Side-chain requirements for a minibinder against an ascorbate-specific phosphotransferase enzyme IIB component

A binder for this site must cover exposed hydrophobic side chains while accommodating the charged residues and polar backbone groups around them. The target is the ascorbate-specific phosphotransferase enzyme IIB component from Eubacteriales, and the binder is a helical minibinder of 85 residues. All structures and binding outcomes described here are computed predictions, not measurements.

Target sequence: MKDLNIMTVCGFGIGSSLILKMTVDSVLEKNGIHANTEPHDVTSVTDQGVDLLLVSNELYPQVKDKVSCPILIIENFVDEAEVEEKLLPKVKELAGE

Starting binder sequence: SNMSPKEQREFVAFLRKYRPPFLRFLKRMQARRRSIGEDQVGDLVEEDAREIKRDYPGEADKDIERMRGSMYEFLLKALRAFKAQ

Computed backbone of the complex, before any changes:
Amino acid sequence: MKDLNIMTVCGFGIGSSLILKMTVDSVLEKNGIHANTEPHDVTSVTDQGVDLLLVSNELYPQVKDKVSCPILIIENFVDEAEVEEKLLPKVKELAGE
Amino acid sequence: SNMSPKEQREFVAFLRKYRPPFLRFLKRMQARRRSIGEDQVGDLVEEDAREIKRDYPGEADKDIERMRGSMYEFLLKALRAFKAQ
Repeated sequence: MKDLNIMTVCGFGIGSSLILKMTVDSVLEKNGIHANTEPHDVTSVTDQGVDLLLVSNELYPQVKDKVSCPILIIENFVDEAEVEEKLLPKVKELAGE
Repeated sequence: SNMSPKEQREFVAFLRKYRPPFLRFLKRMQARRRSIGEDQVGDLVEEDAREIKRDYPGEADKDIERMRGSMYEFLLKALRAFKAQ
């Protein structure tokens, strides 16, 4: 089973994307899921090797046409409950393939 | 204001090592974002440091001293991001 490549993208530079990565890593660890989570700013987003993209609401229009993978909009970057609710079903779906 | 590539790699390793207390602190900082001014970020660094040291007694002291400047820059940017939400 291949590890998923998850991209986190936020509107306030790489620092904000790193906050979302920390929350994602916490959720994945709690659930025993292995994935590669990388923070990006919007300018570094590419459609190469990305299985799932998590993005802030304000940046969604700028990334929606840059990737073909599923995109999840996260409202609160430190909210583990929100991330778990949105992330886990999608990760399990992609890993089940 | 921006970290060098070397500083970024070191800070990412720091965040990975101390993620649980750091993330708990970020959650509280977000909840209080409207009552925090940018002139208080130094105090936030010290609060964050105390929480990390609580979870990692004796281990975190040198890492925090080395990373204090990077913590300041990161928390300043985090506060700005939280205020913009």

In the starting model, binder helix 1 lays Leu15, Phe22, Leu23 and Leu26 across a patch formed by target Leu18, Ile19, Met22 and Val78, and helix 3 adds Phe74 and Phe82. Binder Arg19 and Lys27 form salt bridges with target Glu29 and Glu80, respectively. Each trial alters the working design, meaning the best variant so far, and is compared with it.

1. If p.Gln85Phe is applied to the binder, binding is predicted to go down. Binder Gln85, in the terminal loop, hydrogen-bonds to the backbone of target Glu75. A phenyl ring cannot form that bond, which may explain the decline, although the variant cannot be placed reliably on the target.

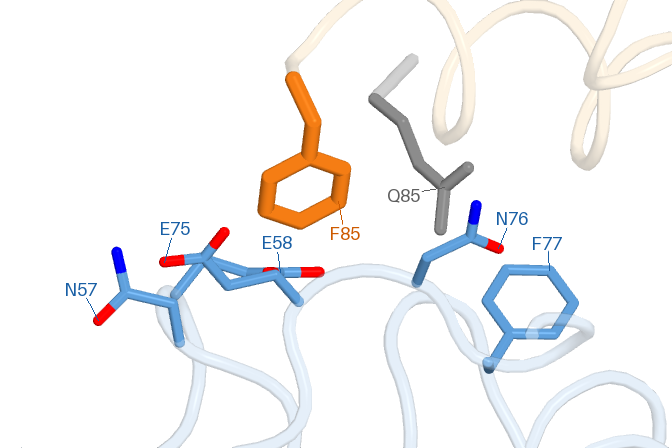
The p.Gln85Phe site beside target Glu75, Asn76 and Phe77, with the old side chain in gray, the new in orange and target residues in blue. Each close-up shows one of several predicted models, with close polar atoms joined by dashes; the description keeps to bonds found in a majority of the models.

2. For p.Arg19Asn/p.Leu26Ile/p.Ala78Tyr/p.Gln85Val, the model expects binding to fall sharply. The substitutions remove the charge that pairs with target Glu29 and the amide that bonds to target Glu75. They also reshape binder Leu26 and put a large ring near target Ile19. The variant has no dependable pose, and the loss cannot be assigned to any single change.

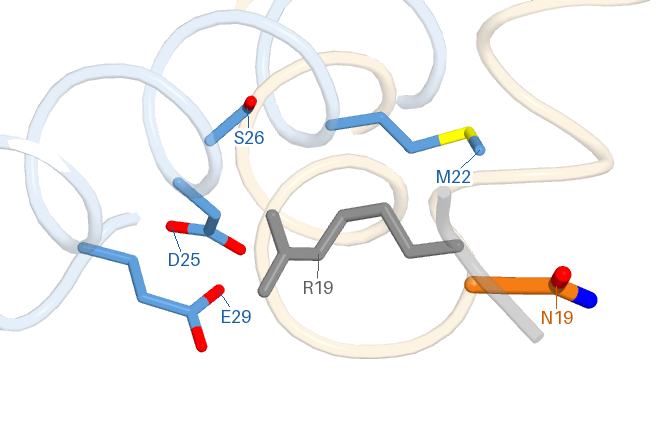
The p.Arg19Asn site with target Met22, Asp25, Ser26 and Glu29, the variant overlaid on the earlier pose.

3. Relative to the working design, p.Leu23Tyr is likely to be highly detrimental to binding. Binder Leu23, in helix 1, rests against target Val78 and Glu80. The longer, rigid phenol may not fit there, but the variant's placement is too uncertain to confirm this.

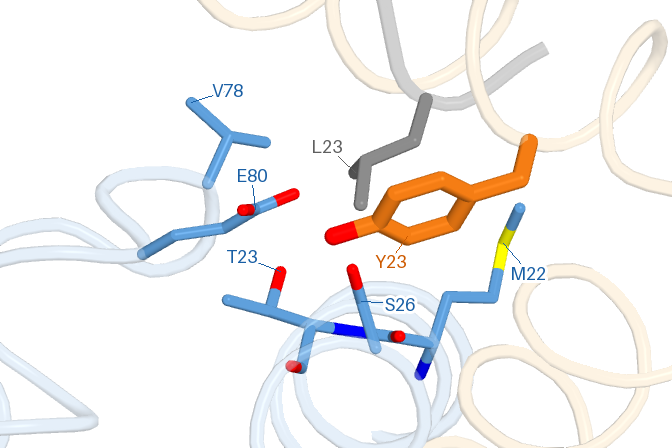
The p.Leu23Tyr site with target Met22, Val78 and Glu80, the variant overlaid on the earlier pose.

4. The predicted consequence of p.Lys77Glu is greatly strengthened binding. Binder Lys77, in helix 3, has no persistent partner, whereas glutamate lies against target Gly15 and hydrogen-bonds to the backbone of Gly15 and Ser16. These residues sit at the start of a target helix, where free backbone NH groups typically welcome an anion, a plausible source of the gain. Binder Gln85 also gains contact with target Phe77. The substitution enters the working design.

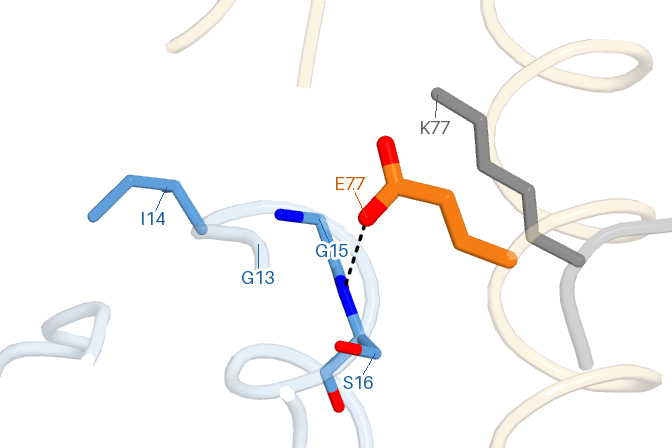
The p.Lys77Glu site with target Gly13, Ile14, Gly15 and Ser16.

5. The p.Gln8Trp/p.Val12Gln/p.Arg19Tyr/p.Glu77Ser variant is predicted to be a much worse binder than the working design. Before the change, binder Gln8 and Val12 touch target Ile14 and Leu18, Arg19 pairs with target Glu29, and Glu77 holds the target backbone. Losing the charged groups and making position 12 polar could all be costly, but no trustworthy pose emerges and the effects cannot be separated.

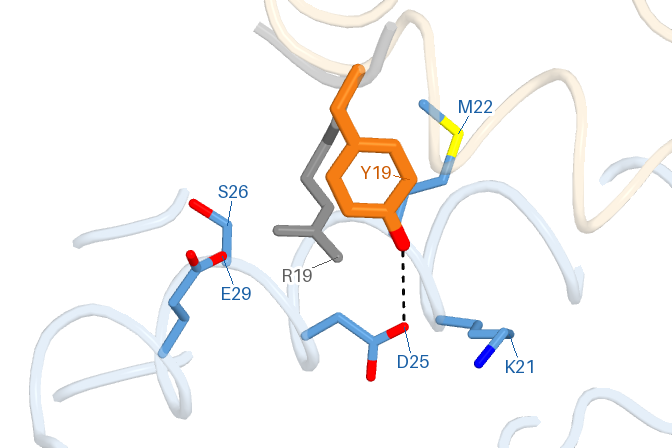
The p.Arg19Tyr site with target Met22, Asp25, Ser26 and Glu29.

6. With p.Leu26Trp, computed binding worsens. Tryptophan still touches target Met22, as leucine does, but the binder shifts, perhaps to accommodate the indole. Binder Val12 moves from target Leu18 to Pro39, binder Leu15 leaves target Met22, and binder Arg19 loses target Glu29 and approaches the like-charged Lys21. A new salt bridge from binder Arg16 to target Glu38 apparently does not compensate.

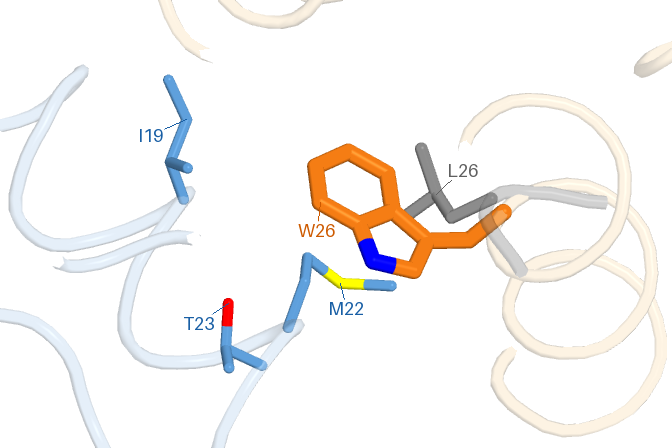
The p.Leu26Trp site with target Ile19, Met22 and Thr23, the old binder overlaid on the new pose.

7. If p.Ala84Lys is applied, binding is expected to stay flat. Binder Ala84, at the end of helix 3, only grazes target Glu58. Lysine brushes target Phe12 and Glu58 without forming a salt bridge, consistent with a peripheral position. Alanine is retained.

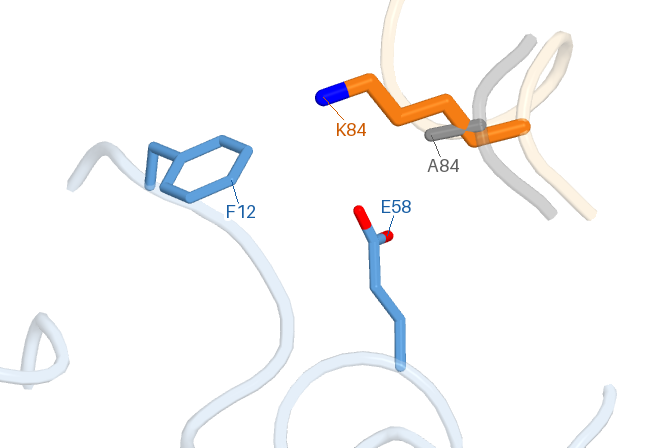
The p.Ala84Lys site with target Phe12 and Glu58.

8. For p.Ala84Tyr, the model expects binding to hold. Like alanine, tyrosine makes only glancing contact with target Glu58, so the ring appears to find little surface to bury. The working design is unchanged.

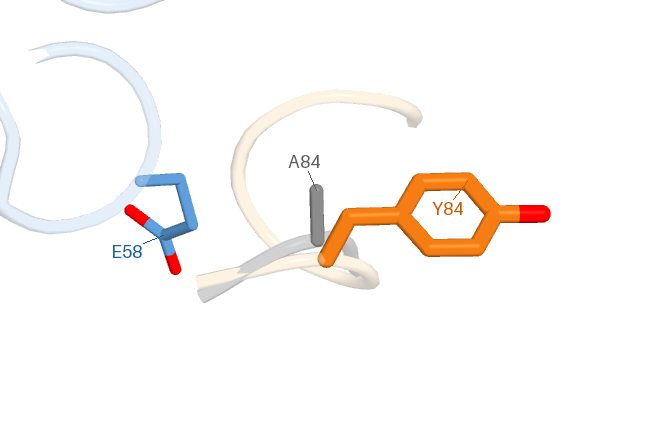
The p.Ala84Tyr site with target Glu58.

9. Relative to the working design, p.Gln30Met is likely to be neutral for binding. Methionine keeps this helix 1 position against target Val78 and adds contact with target Asn76. Elsewhere, binder Glu77 reaches target Gly13, while binder Gln85 loses its bond to target Glu75. These changes may offset one another, and the substitution is not kept.

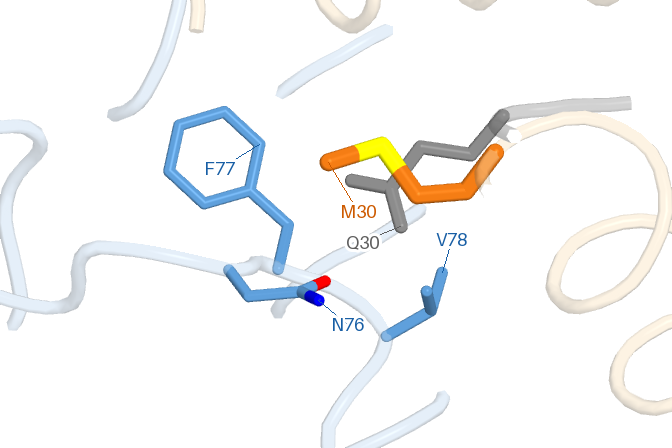
The p.Gln30Met site with target Asn76, Phe77 and Val78.

10. The predicted consequence of p.Gln8Ala is weakened binding. Binder Gln8, early in helix 1, leans on target Ile14, whereas alanine makes no lasting contact. Although glutamine is polar, its methylene groups can cover a hydrophobic neighbor, so the loss of reach probably matters.

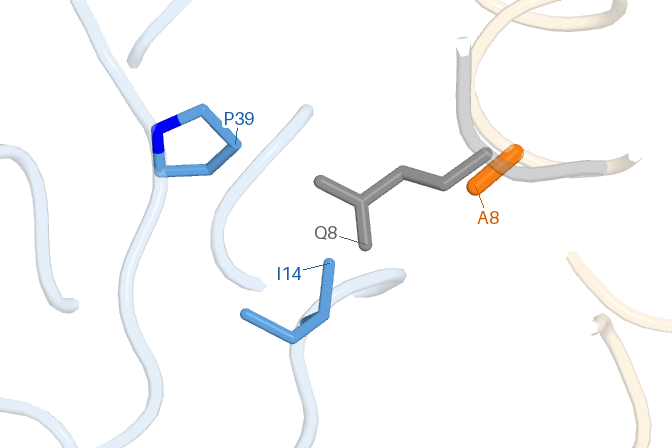
The p.Gln8Ala site with target Ile14 and Pro39.

11. The p.Gln8Ala/p.Gln30Ala/p.Glu73Asp/p.Ala81Ile variant is modelled as a much worse binder than the working design. The new alanines scarcely reach target Ile14 and Val78, position 73 stays out of contact, and Ile81 settles against target Ser16 and Phe77. Binder Glu77 gains a hydrogen bond to target Ser16 but loses that to the Gly15 backbone, and binder Leu23 leaves target Val78. Since p.Gln8Ala is unfavorable alone, it probably contributes, but the shares of the others are unresolved.

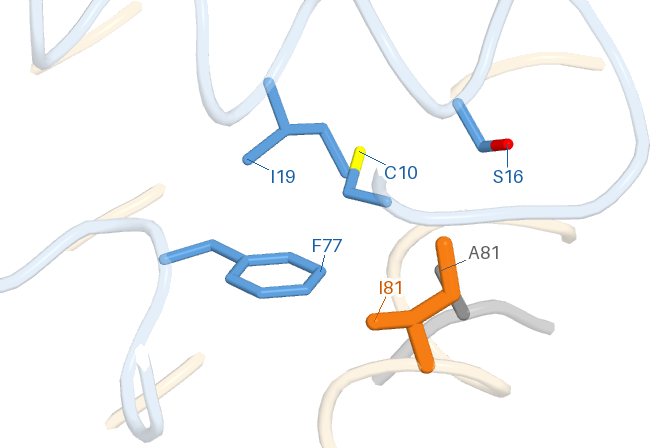
The p.Ala81Ile site with target Cys10, Ser16, Ile19 and Phe77.

12. With p.Glu77Asn, computed binding worsens markedly. The shorter, neutral asparagine gives up the backbone bonds to target Gly15 and Ser16, and binder Gln85 loses its bond to target Glu75. Together with the poor showing of lysine, this suggests that the site needs the negative charge of glutamate, probably aided by its reach.

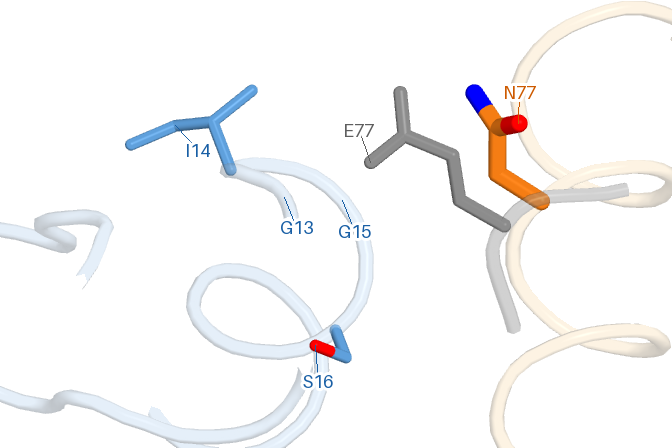
The p.Glu77Asn site with target Gly13, Ile14, Gly15 and Ser16.

13. If p.Ala78Leu is applied, binding is predicted to go down steeply. Binder Ala78, in helix 3, sits against target Ile19, and leucine touches Ser16 as well. Contacts along helix 1 rearrange: Phe22 gains target Ile19, Leu26 trades target Met22 for Ile19 and Val78, and Arg19 and Leu23 lose target Asp25 and Val78, respectively. The added bulk seems to disturb the fit of the neighboring helix.

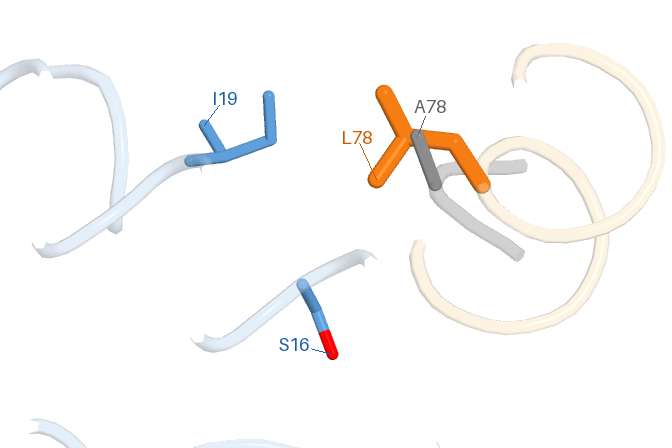
The p.Ala78Leu site with target Ser16 and Ile19.

14. For p.Leu26Ile, the model expects binding to fall substantially. Binder Leu26 packs against target Met22, but its isomer only skims target Ile19, Met22 and Val78, and binder Leu23 loses target Val78. Isoleucine is similarly hydrophobic but branches nearer the backbone. Because tryptophan is also unfavorable, shape appears to govern this position.

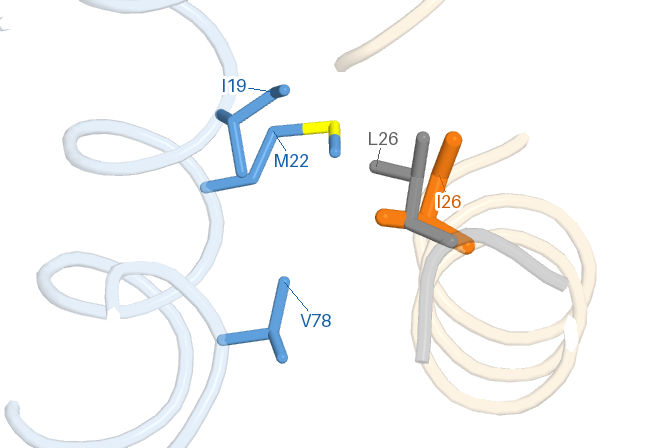
The p.Leu26Ile site with target Ile19, Met22 and Val78.

15. Relative to the working design, p.Arg16Asp is likely to be beneficial for binding. Binder Arg16, in helix 1, has no stable partner, while aspartate lies near target Asp25, a nominally repulsive arrangement. These local contacts do not explain the gain. Removing a positive charge near target Lys21 may help, as may the renewed contact of binder Leu26 with target Ile19. The substitution is carried forward.

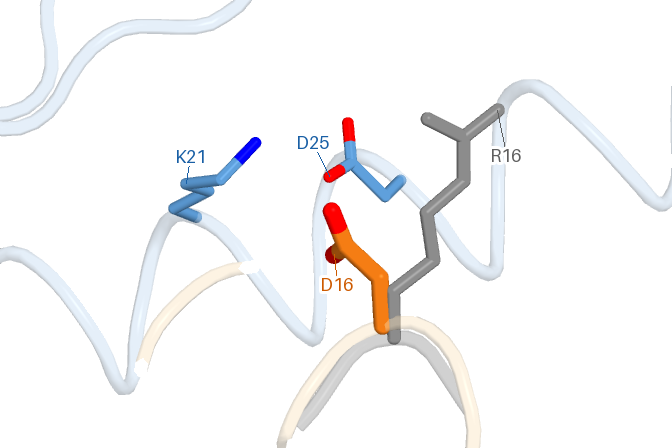
The p.Arg16Asp site with target Lys21 and Asp25.

16. The predicted consequence of p.Asp16Ser is preserved binding. Serine removes the like charge near target Asp25 and lightly touches target Lys21, while binder Phe11 gains contact with target Leu18. As a neutral residue serves about equally well, the preceding gain may owe more to losing arginine than to acquiring an acid. Asp16 stays in the working design.

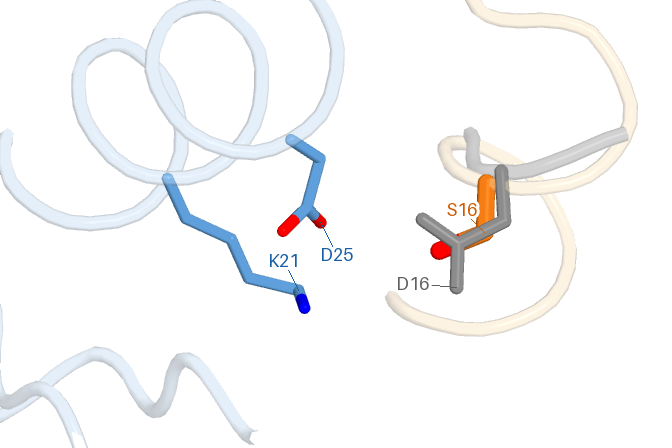
The p.Asp16Ser site with target Lys21 and Asp25.

17. The p.Leu15Ala/p.Gln30His/p.Asp63Glu/p.Arg80Glu variant is predicted to be a better binder than the working design. Binder Ala15 keeps target Leu18 but not Met22, and His30 keeps target Val78 without the hydrogen bond to Asn76. Binder positions 63 and 80, in helix 3, have no regular partner before or after. Elsewhere, binder Asp16 gains a salt bridge with target Lys21, Arg19 a hydrogen bond to target Ser26, and Phe11 contact with target Leu18, while Leu23 leaves target Val78. Helix 1 may be seated more favorably, but no single substitution can be credited. All four are kept.

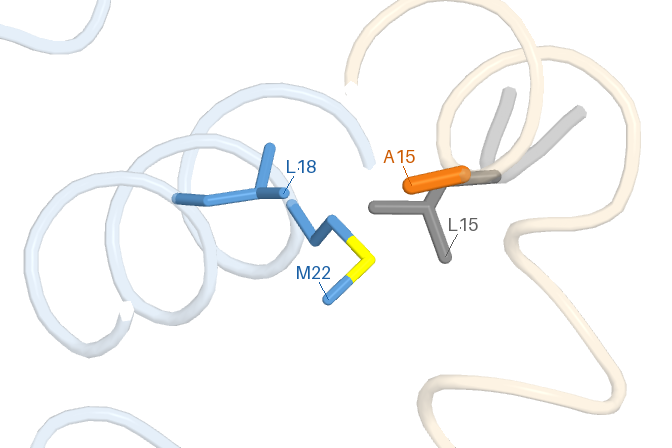
The p.Leu15Ala site with target Leu18 and Met22.

The best design overall is that of trial 17. It carries p.Leu15Ala/p.Arg16Asp/p.Gln30His/p.Asp63Glu/p.Lys77Glu/p.Arg80Glu, has a confidently modelled interface, and is predicted to bind far better than the start.

Final binder sequence: SNMSPKEQREFVAFADKYRPPFLRFLKRMHARRRSIGEDQVGDLVEEDAREIKRDYPGEADKEIERMRGSMYEFLLEALEAFKAQ

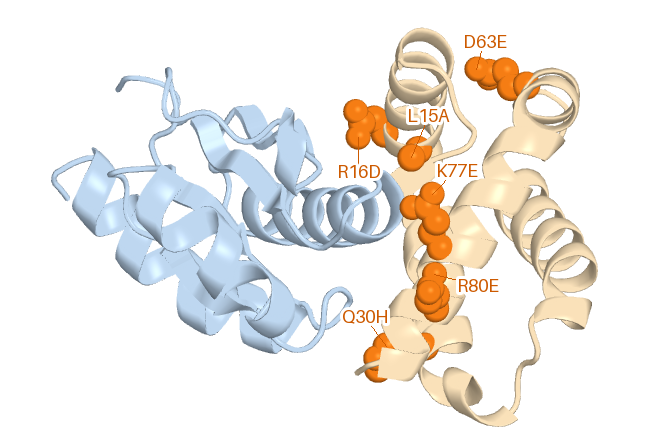
The final complex, with the target in pale blue, the binder in pale orange and side chains that differ from the start as orange spheres.

The predictions favor a binder that combines a backbone anchor with closely fitted hydrophobic packing. The anchor is glutamate at binder position 77, facing the start of the target helix around Gly15. Over target Leu18, Ile19, Met22 and Val78, the favored residues are leucine at binder positions 23 and 26 and a small alanine at 78. Binder Phe11, Val12, Phe74 and Phe82 also cover this patch, although none is tested alone.

At the rim, the predictions favor glutamine at binder position 8, reaching target Ile14, and at 85, bonding to the backbone of target Glu75. Aspartate or serine is preferred to arginine at binder position 16. Binder Arg19 and Lys27 complement target Glu29 and Glu80, though their individual value is not isolated, and binder positions 30 and 84 tolerate some variation. The changes to avoid in the binder, on these predictions, are replacing the carboxylate at 77, adding bulk at 23, 26 or 78, introducing β-branching at 26, trimming position 8 to alanine and exchanging the amide at 85 for a phenyl ring.